Biochemist: What is the target, and where does the binder sit?

Structural biologist: It is a polyketide cyclase from Pseudomonadota, possibly just one domain of the protein. The site spans a helical face, neighbouring strands and the loops between them. All structures and binding outcomes here are computed, and none is measured.

Biochemist: The target sequence is MSFMADDCVFEANAGPDVSGTVFRGRDEVRRGFMRAWQAFPDARWSDARHFISGDRGCSEWIFSGTGVDGKIIEVAGCDLFRFQGDKIAVKNSFRKHRS

The starting binder, a 126-residue nanobody, is QVQLQESGGGLVQAGGSLRLSCAASGNVDDLLITGWYRQAPGKERELVASINILGNTDYADSVKGRFTISRDNAKNTVYLQMNSLKPEDTAVYYCAAVGVFSFPPSLDRPSNVAYWGQGTQVTVSS

Backbone model:
Amino acid sequence: MSFMADDCVFEANAGPDVSGTVFRGRDEVRRGFMRAWQAFPDARWSDARHFISGDRGCSEWIFSGTGVDGKIIEVAGCDLFRFQGDKIAVKNSFRKHRS
Amino acid sequence: QVQLQESGGGLVQAGGSLRLSCAASGNVDDLLITGWYRQAPGKERELVASINILGNTDYADSVKGRFTISRDNAKNTVYLQMNSLKPEDTAVYYCAAVGVFSFPPSLDRPSNVAYWGQGTQVTVSS
């Protein structure tokens, strides 16, 4: 599934706002993924499982990676989607926080 | 939409080399990870190699040291250089990719793949 609305929104799992860092449009979203792989070159989203209900959807996964600063991360997370027709309008991401 | 077109397959003797190409067209700026799957007769598709938009690569253990994935951004083409080929490398090789809004951006399972090529046959004879 790869259809995106022109004004699509990605709400990251972290950031300064209540919805996290917000990326608008394809170019900003692409740069967001580039920054993720710059921080965690081996970043992986594994064990993905999906469901869709009407104009909403969910992808559940395990996020893992080893940061360039030596930080190791392995957490469960999910994306919540809102569709507009057959296109993704919003991707809202969450991860578990391990303290 | 993105279209992926493979080329470079064929028949080769064991120990030989082939280079596969996967040319991408359409909305290619959507792509985040491109890679190669293969499917041998009677087997499941397996991920062989992948490369992300920063050039970070990953390989199946069975091909490490023999196969190299690379990308020419000017041509929107990903290559798989296959050296020291063995009969067990015989398979249909599929170009596969995920995009900026794939859930998640992962090639770890065939069901996560957003775009497939039609496949190219590689046959390695003894």
């Amino acid at each position: 599934m790869s259809f995106m609305a022109d004004d699509c929104v990605f709400e990251a799992n972290a950031g300064p706002d209540v919805s996290g860092t917000v990326f608008r449009g394809r170019d900003e979203v692409r740069r967001g993924f580039m920054r993720a792989w710059q921080a965690f070159p081996d970043a992986r989203w594994s064990d993905a499982r999906h469901f869709i209900s009407g104009d909403r959807g969910c992808s559940e996964w395990i996020f893992s990676g080893t940061g360039v600063d030596g930080k190791i991360i392995e957490v469960a997370g999910c994306d919540l989607f809102r569709f507009q027709g057959d296109k993704i309008a919003v991707k809202n991401s969450f991860r578990k926080h391990r303290s | 939409q993105v279209q992926l077109q493979e080329s470079g397959g064929g028949l080769v003797q064991a120990g030989g080399s082939l280079r596969l190409s996967c040319a991408a067209s359409g909305n290619v700026d959507d792509l985040l990870i491109t890679g190669w799957y293969r499917q041998a007769p009677g087997k499941e598709r397996e991920l062989v190699a992948s490369i992300n938009i920063l050039g970070n690569t990953d390989y199946a253990d069975s091909v490490k040291g023999r196969f190299t994935i690379s990308r020419d951004n000017a041509k929107n083409t990903v290559y798989l250089q296959m050296n020291s080929l063995k009969p067990e490398d015989t398979a249909v090789y599929y170009c596969a990719a995920v995009g900026v809004f794939s859930f998640p951006p992962s090639l770890d399972r065939p069901s996560n793949v957003a775009y497939w090529g039609q496949g190219t046959q590689v046959t390695v004879s003894s």

Numbering runs sequentially along each chain, with no antibody scheme. How do the two meet?

Structural biologist: The binder's CDR1 and CDR2 loops cover the target's helical face around F33, M34 and W37. CDR3 extends to the target's W45, F81 and I88. Binder D30 and D58 form salt bridges with target R26 and R44, respectively. This design is our first baseline.

Biochemist: The first trial is S102V, in CDR3. What happens?

Structural biologist: The modelled interaction gets weaker. Serine has no lasting contact, whereas valine touches M1 and F3 at the target's N-terminus. The added nonpolar contact doesn't explain the loss, though a β-branched residue may suit this loop less well.

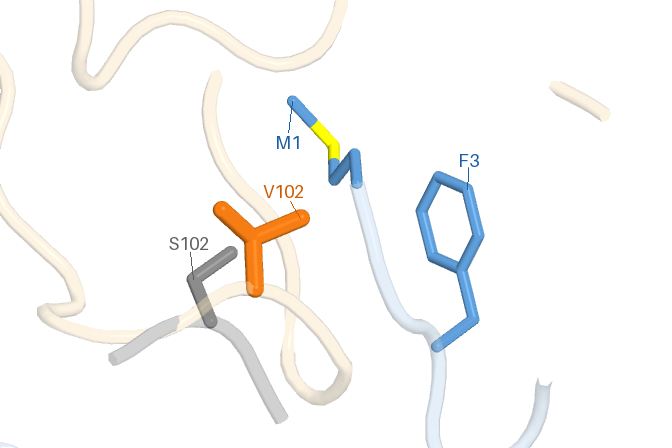
S102V beside target M1 and F3, with the old side chain gray, the new one orange and target residues blue. Dashes in these pictures mark polar contacts in a single prediction; the text follows the consensus of the predictions, so the two can differ.

Biochemist: What about D108V with N112G, both in CDR3?

Structural biologist: The pair underperforms in silico. D108 grazes the target from R44 to D47, valine only brushes R44, and position 112 stays clear either way. Losing a negative charge near arginine could matter, as could glycine's flexibility, but the mutations aren't separated.

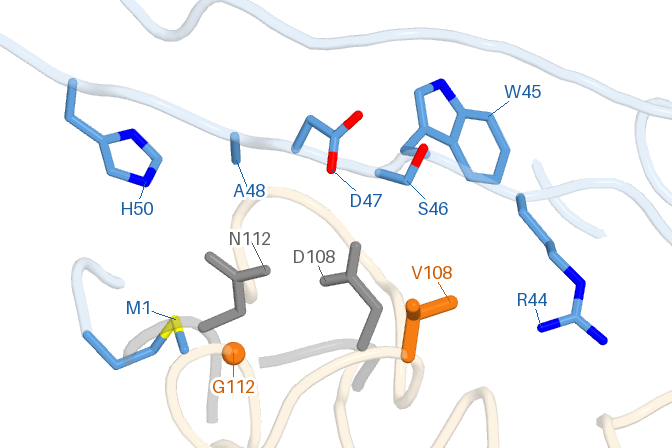
D108V and N112G, with target residues including R44, W45, S46 and D47.

Biochemist: And D29Y in CDR1, with Y115T in CDR3?

Structural biologist: That design is far less likely to bind, by the model. Originally D29 makes a backbone hydrogen bond to target R30, and Y115 has no regular partner. The mutant cannot be placed reliably, so I can't describe new contacts or blame either mutation alone.

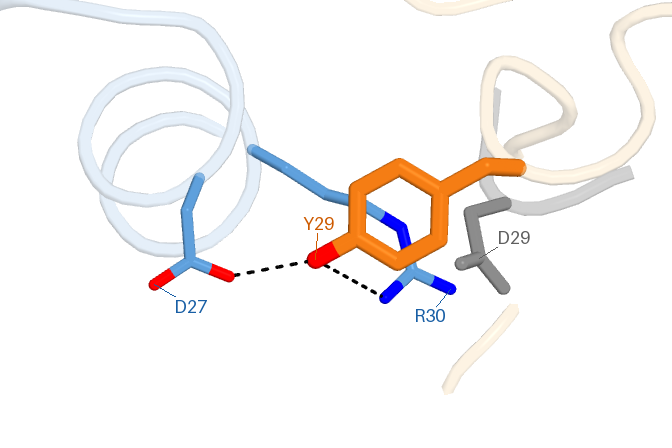
D29Y near target D27 and R30.

Biochemist: How does P105V fare, in the middle of CDR3?

Structural biologist: It performs about level with the baseline in silico. Proline rests against target F33 and W45, while valine keeps only F33. Binder P104 also loses W45, but I53 gains target R30, which may compensate. We keep proline.

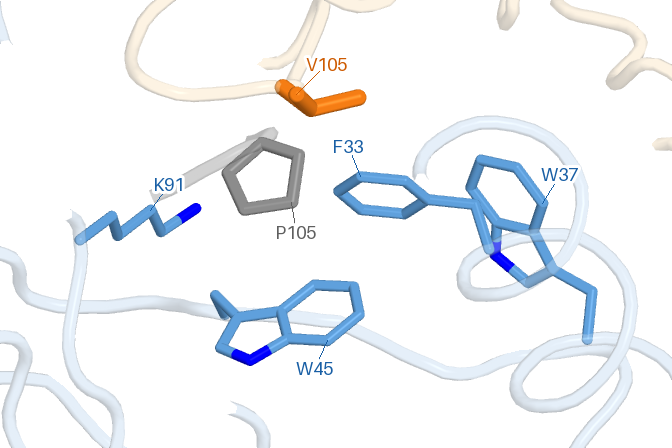
P105V among target F33, W37, W45 and K91.

Biochemist: What does L54K do in CDR2?

Structural biologist: The modelled interaction is essentially unchanged. Leucine lies against target M34, W37 and Q38. Lysine meets W37 and P41, plausibly using its hydrocarbon stem. The binder shifts, with D30 swapping target R26 for R30, and the mutation isn't kept.

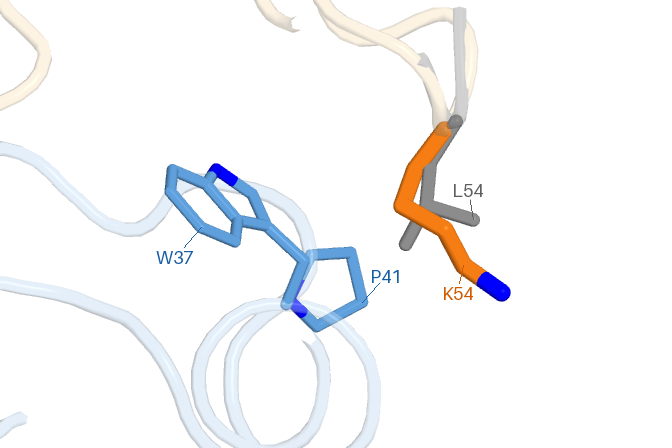
L54K with target W37 and P41, the old binder superimposed on the new pose.

Biochemist: Next, I33L in CDR1 with N112D in CDR3?

Structural biologist: This pair outperforms the baseline in silico, and both mutations carry forward. I33 touches target W37, leucine loses that contact, and neither residue at 112 engages the target. The contacts don't explain the gain, and neither mutation can take sole credit.

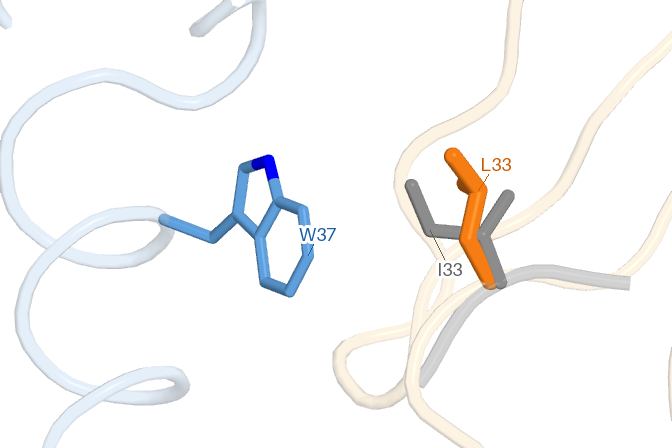
I33L near target W37.

Biochemist: On that new baseline, what about D108S?

Structural biologist: It is about as likely to bind, by the model. D108 now forms a salt bridge with target R44, whereas serine merely skims W45. Binder S106 gains a hydrogen bond to the W45 backbone, perhaps offsetting the lost bridge. Aspartate stays.

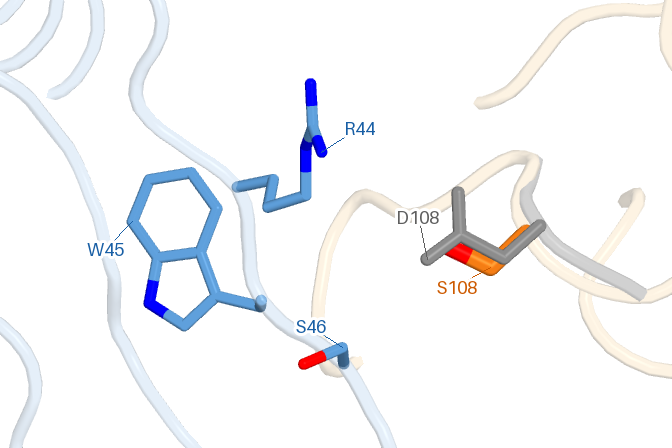
D108S beside target R44, W45 and S46.

Biochemist: Back in CDR2, how does L54F do?

Structural biologist: It weakens the modelled interaction. Phenylalanine keeps target M34 and W37 and trades Q38 for P41. Around it, binder L32 loses target F33, I53 loses M34, and D30 switches from R26 to R30. I infer that the broad, rigid ring seats its neighbours less well.

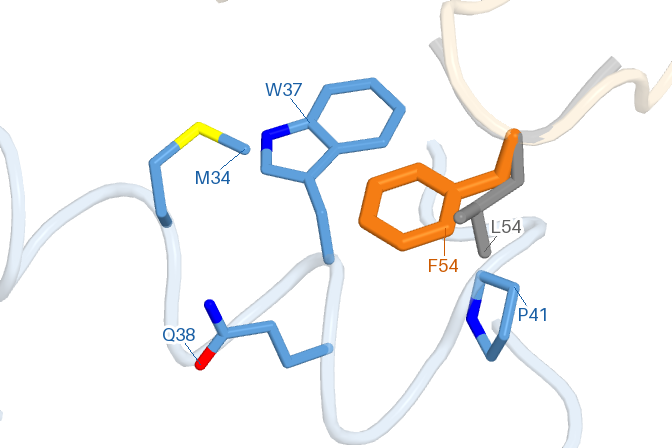
L54F with target M34, W37, Q38 and P41, the old binder overlaid on the new pose.

Biochemist: And L54F combined with Y115L?

Structural biologist: That also underperforms the baseline in silico. F54 retains target M34 and W37 but not Q38, while L115 reaches M1, which tyrosine doesn't. Binder N52 and I53 both lose W37. The result fits the effect of L54F alone, and Y115L doesn't rescue it.

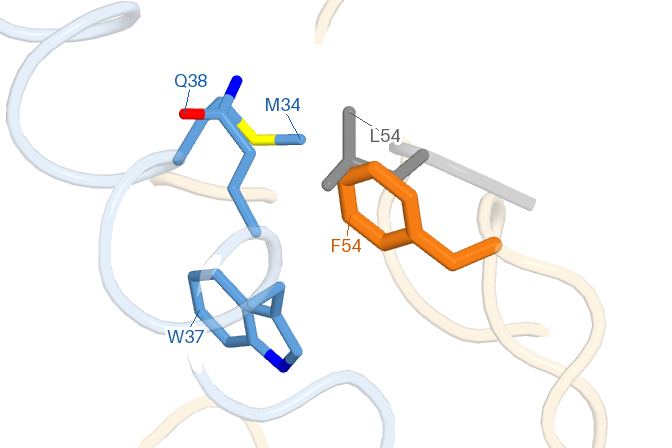
L54F against target M34, W37 and Q38.

Biochemist: What comes of A114R, late in CDR3?

Structural biologist: The model finds it neither more nor less likely to bind. Neither alanine nor arginine holds a target contact, although binder F101 picks up target C8. The charge seems to have no partner, and the baseline stands.

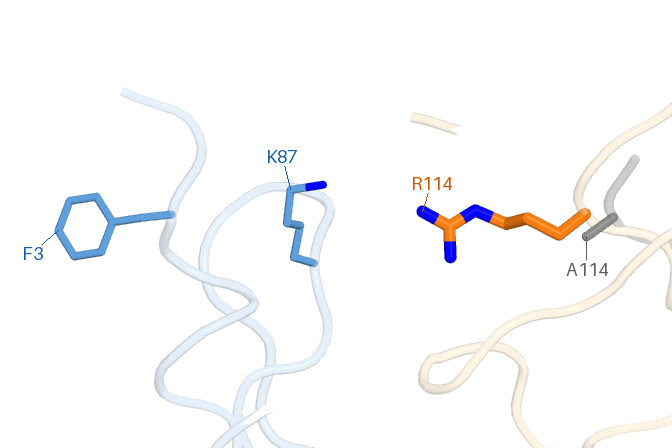
A114R with target F3 and K87.

Biochemist: How about I53W and N56V together in CDR2?

Structural biologist: In silico, they roughly match the baseline. Tryptophan touches target M34 and W37, just as isoleucine does. Valine gives up asparagine's hydrogen bond to the target's P41 backbone but contacts P41 and D42. Binder N52 takes over bonding to that backbone, possibly cushioning the change. Neither mutation is kept.

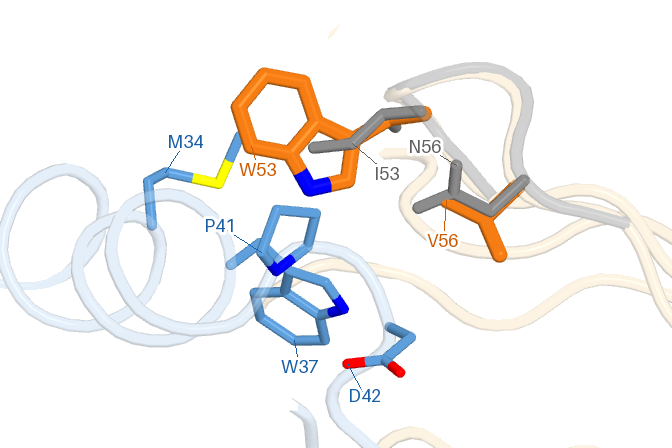
I53W and N56V with target M34, W37, P41 and D42, the old binder aligned to the new pose.

Biochemist: What does L31W do in CDR1?

Structural biologist: It makes the design less likely to bind, by the model. Neither side chain settles against the target, yet target F33 loses binder P105 and gains V100. The bulky indole may disturb the loops indirectly.

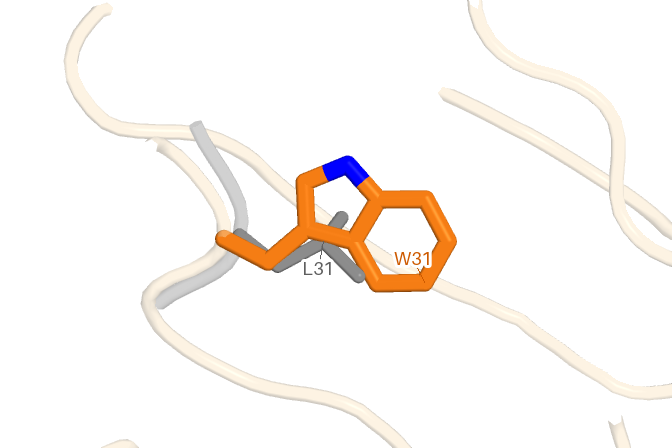
L31W, with no target residue close enough to draw.

Biochemist: And N56L in CDR2, with F101Y in CDR3?

Structural biologist: The modelled interaction comes out weaker. Leucine touches target P41 and D42 but loses the backbone hydrogen bond. Tyrosine keeps target M4 and exchanges F3 for S2. Its hydroxyl may suit this largely nonpolar patch poorly, though the pairing leaves the cause open.

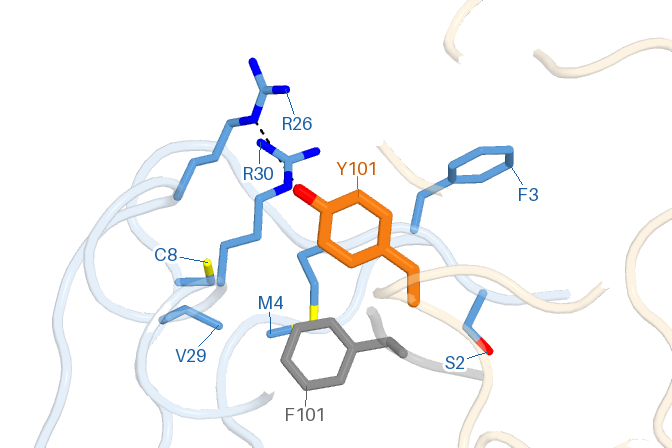
F101Y with target residues including S2, F3, M4 and C8.

Biochemist: Next door, what about V100L?

Structural biologist: The modelled interaction gets stronger. Valine contacts only target R30, while leucine reaches R26, V29, R30 and F33. The longer side chain appears to fill a patch lined by nonpolar groups and arginine stems. It joins the baseline.

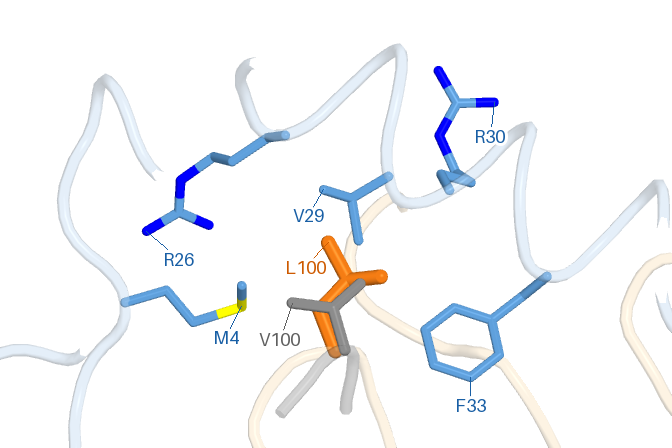
V100L with target M4, R26, V29, R30 and F33.

Biochemist: What happens with L54I?

Structural biologist: By the model, this design is more likely to bind, and it becomes the baseline. Isoleucine keeps target W37 and Q38 and exchanges M34 for P41. Binder I53 gains target F33, and N52 replaces N56 in hydrogen bonding to the P41 backbone. Lysine and phenylalanine can also reach P41, so I suspect the advantage is a compact shape that does so while retaining Q38.

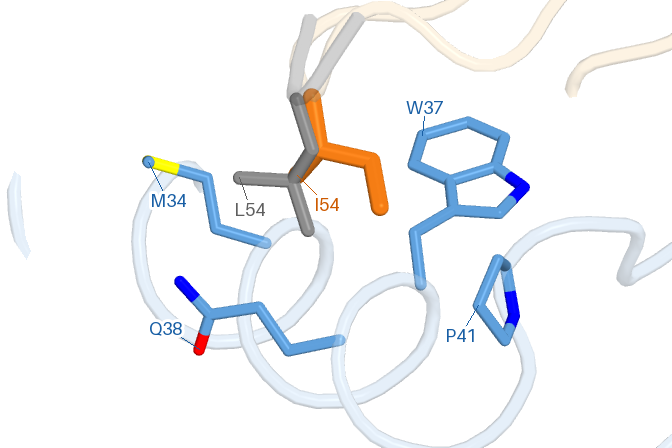
L54I beside target M34, W37, Q38 and P41.

Biochemist: And L100D with P105W, both in CDR3?

Structural biologist: They underperform by a wide margin in silico. Aspartate forms a salt bridge with target R30 and still touches F33, but loses R26 and V29. Tryptophan meets F33, W37 and W45, as proline does in this baseline, while binder L32 and I53 lose F33. Charge in a greasy patch, crowding by the indole, or both could be responsible.

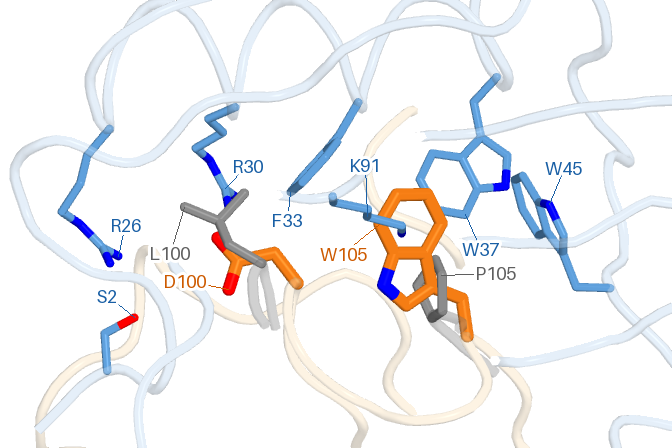
P105W and L100D with target residues including R26, R30, F33, W37 and W45.

Biochemist: Which design is best overall?

Structural biologist: The one carrying I33L, L54I, V100L and N112D. It far outperforms the start in silico, and its interface is confidently predicted.

Its sequence is QVQLQESGGGLVQAGGSLRLSCAASGNVDDLLLTGWYRQAPGKERELVASINIIGNTDYADSVKGRFTISRDNAKNTVYLQMNSLKPEDTAVYYCAAVGLFSFPPSLDRPSDVAYWGQGTQVTVSS

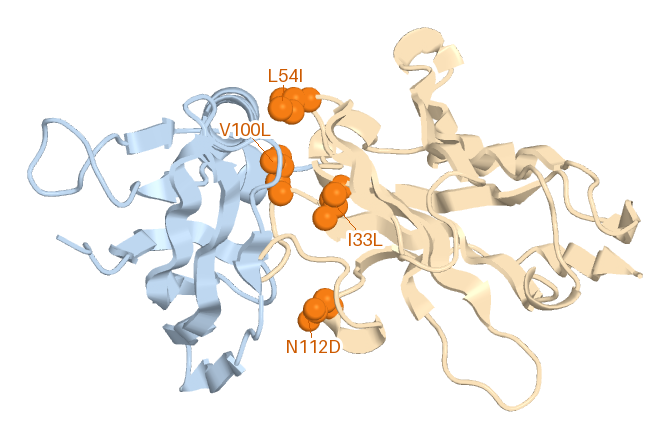
The final complex, with the target pale blue, the binder pale orange and side chains differing from the start as orange spheres.

Biochemist: So what does this target want from a binder?

Structural biologist: The predictions favor close nonpolar coverage of the target's F33 and W37, supplied by binder L32, I53, I54 and P105. Medium aliphatic side chains do best at the two positions where a lone mutation helps: leucine at 100, against target V29, F33 and the arginine stems, and isoleucine at 54, by W37, Q38 and P41. Binder F101, F103 and P104 extend that coverage to target C8, F81, I88 and W45.

Polar contacts border it. Binder D30 pairs with target R26, D108 pairs with R44 but appears replaceable by serine, and N52 bonds to the P41 backbone. L33 and D112 are favored as a pair, for unclear reasons.

The predictions argue against phenylalanine at binder position 54, tryptophan at 31 and valine at 102. They disfavor D108V with N112G and N56L with F101Y, and most strongly D29Y with Y115T and L100D with P105W. Side chains that fit without unseating their neighbours appear to serve this site better than extra bulk or charge.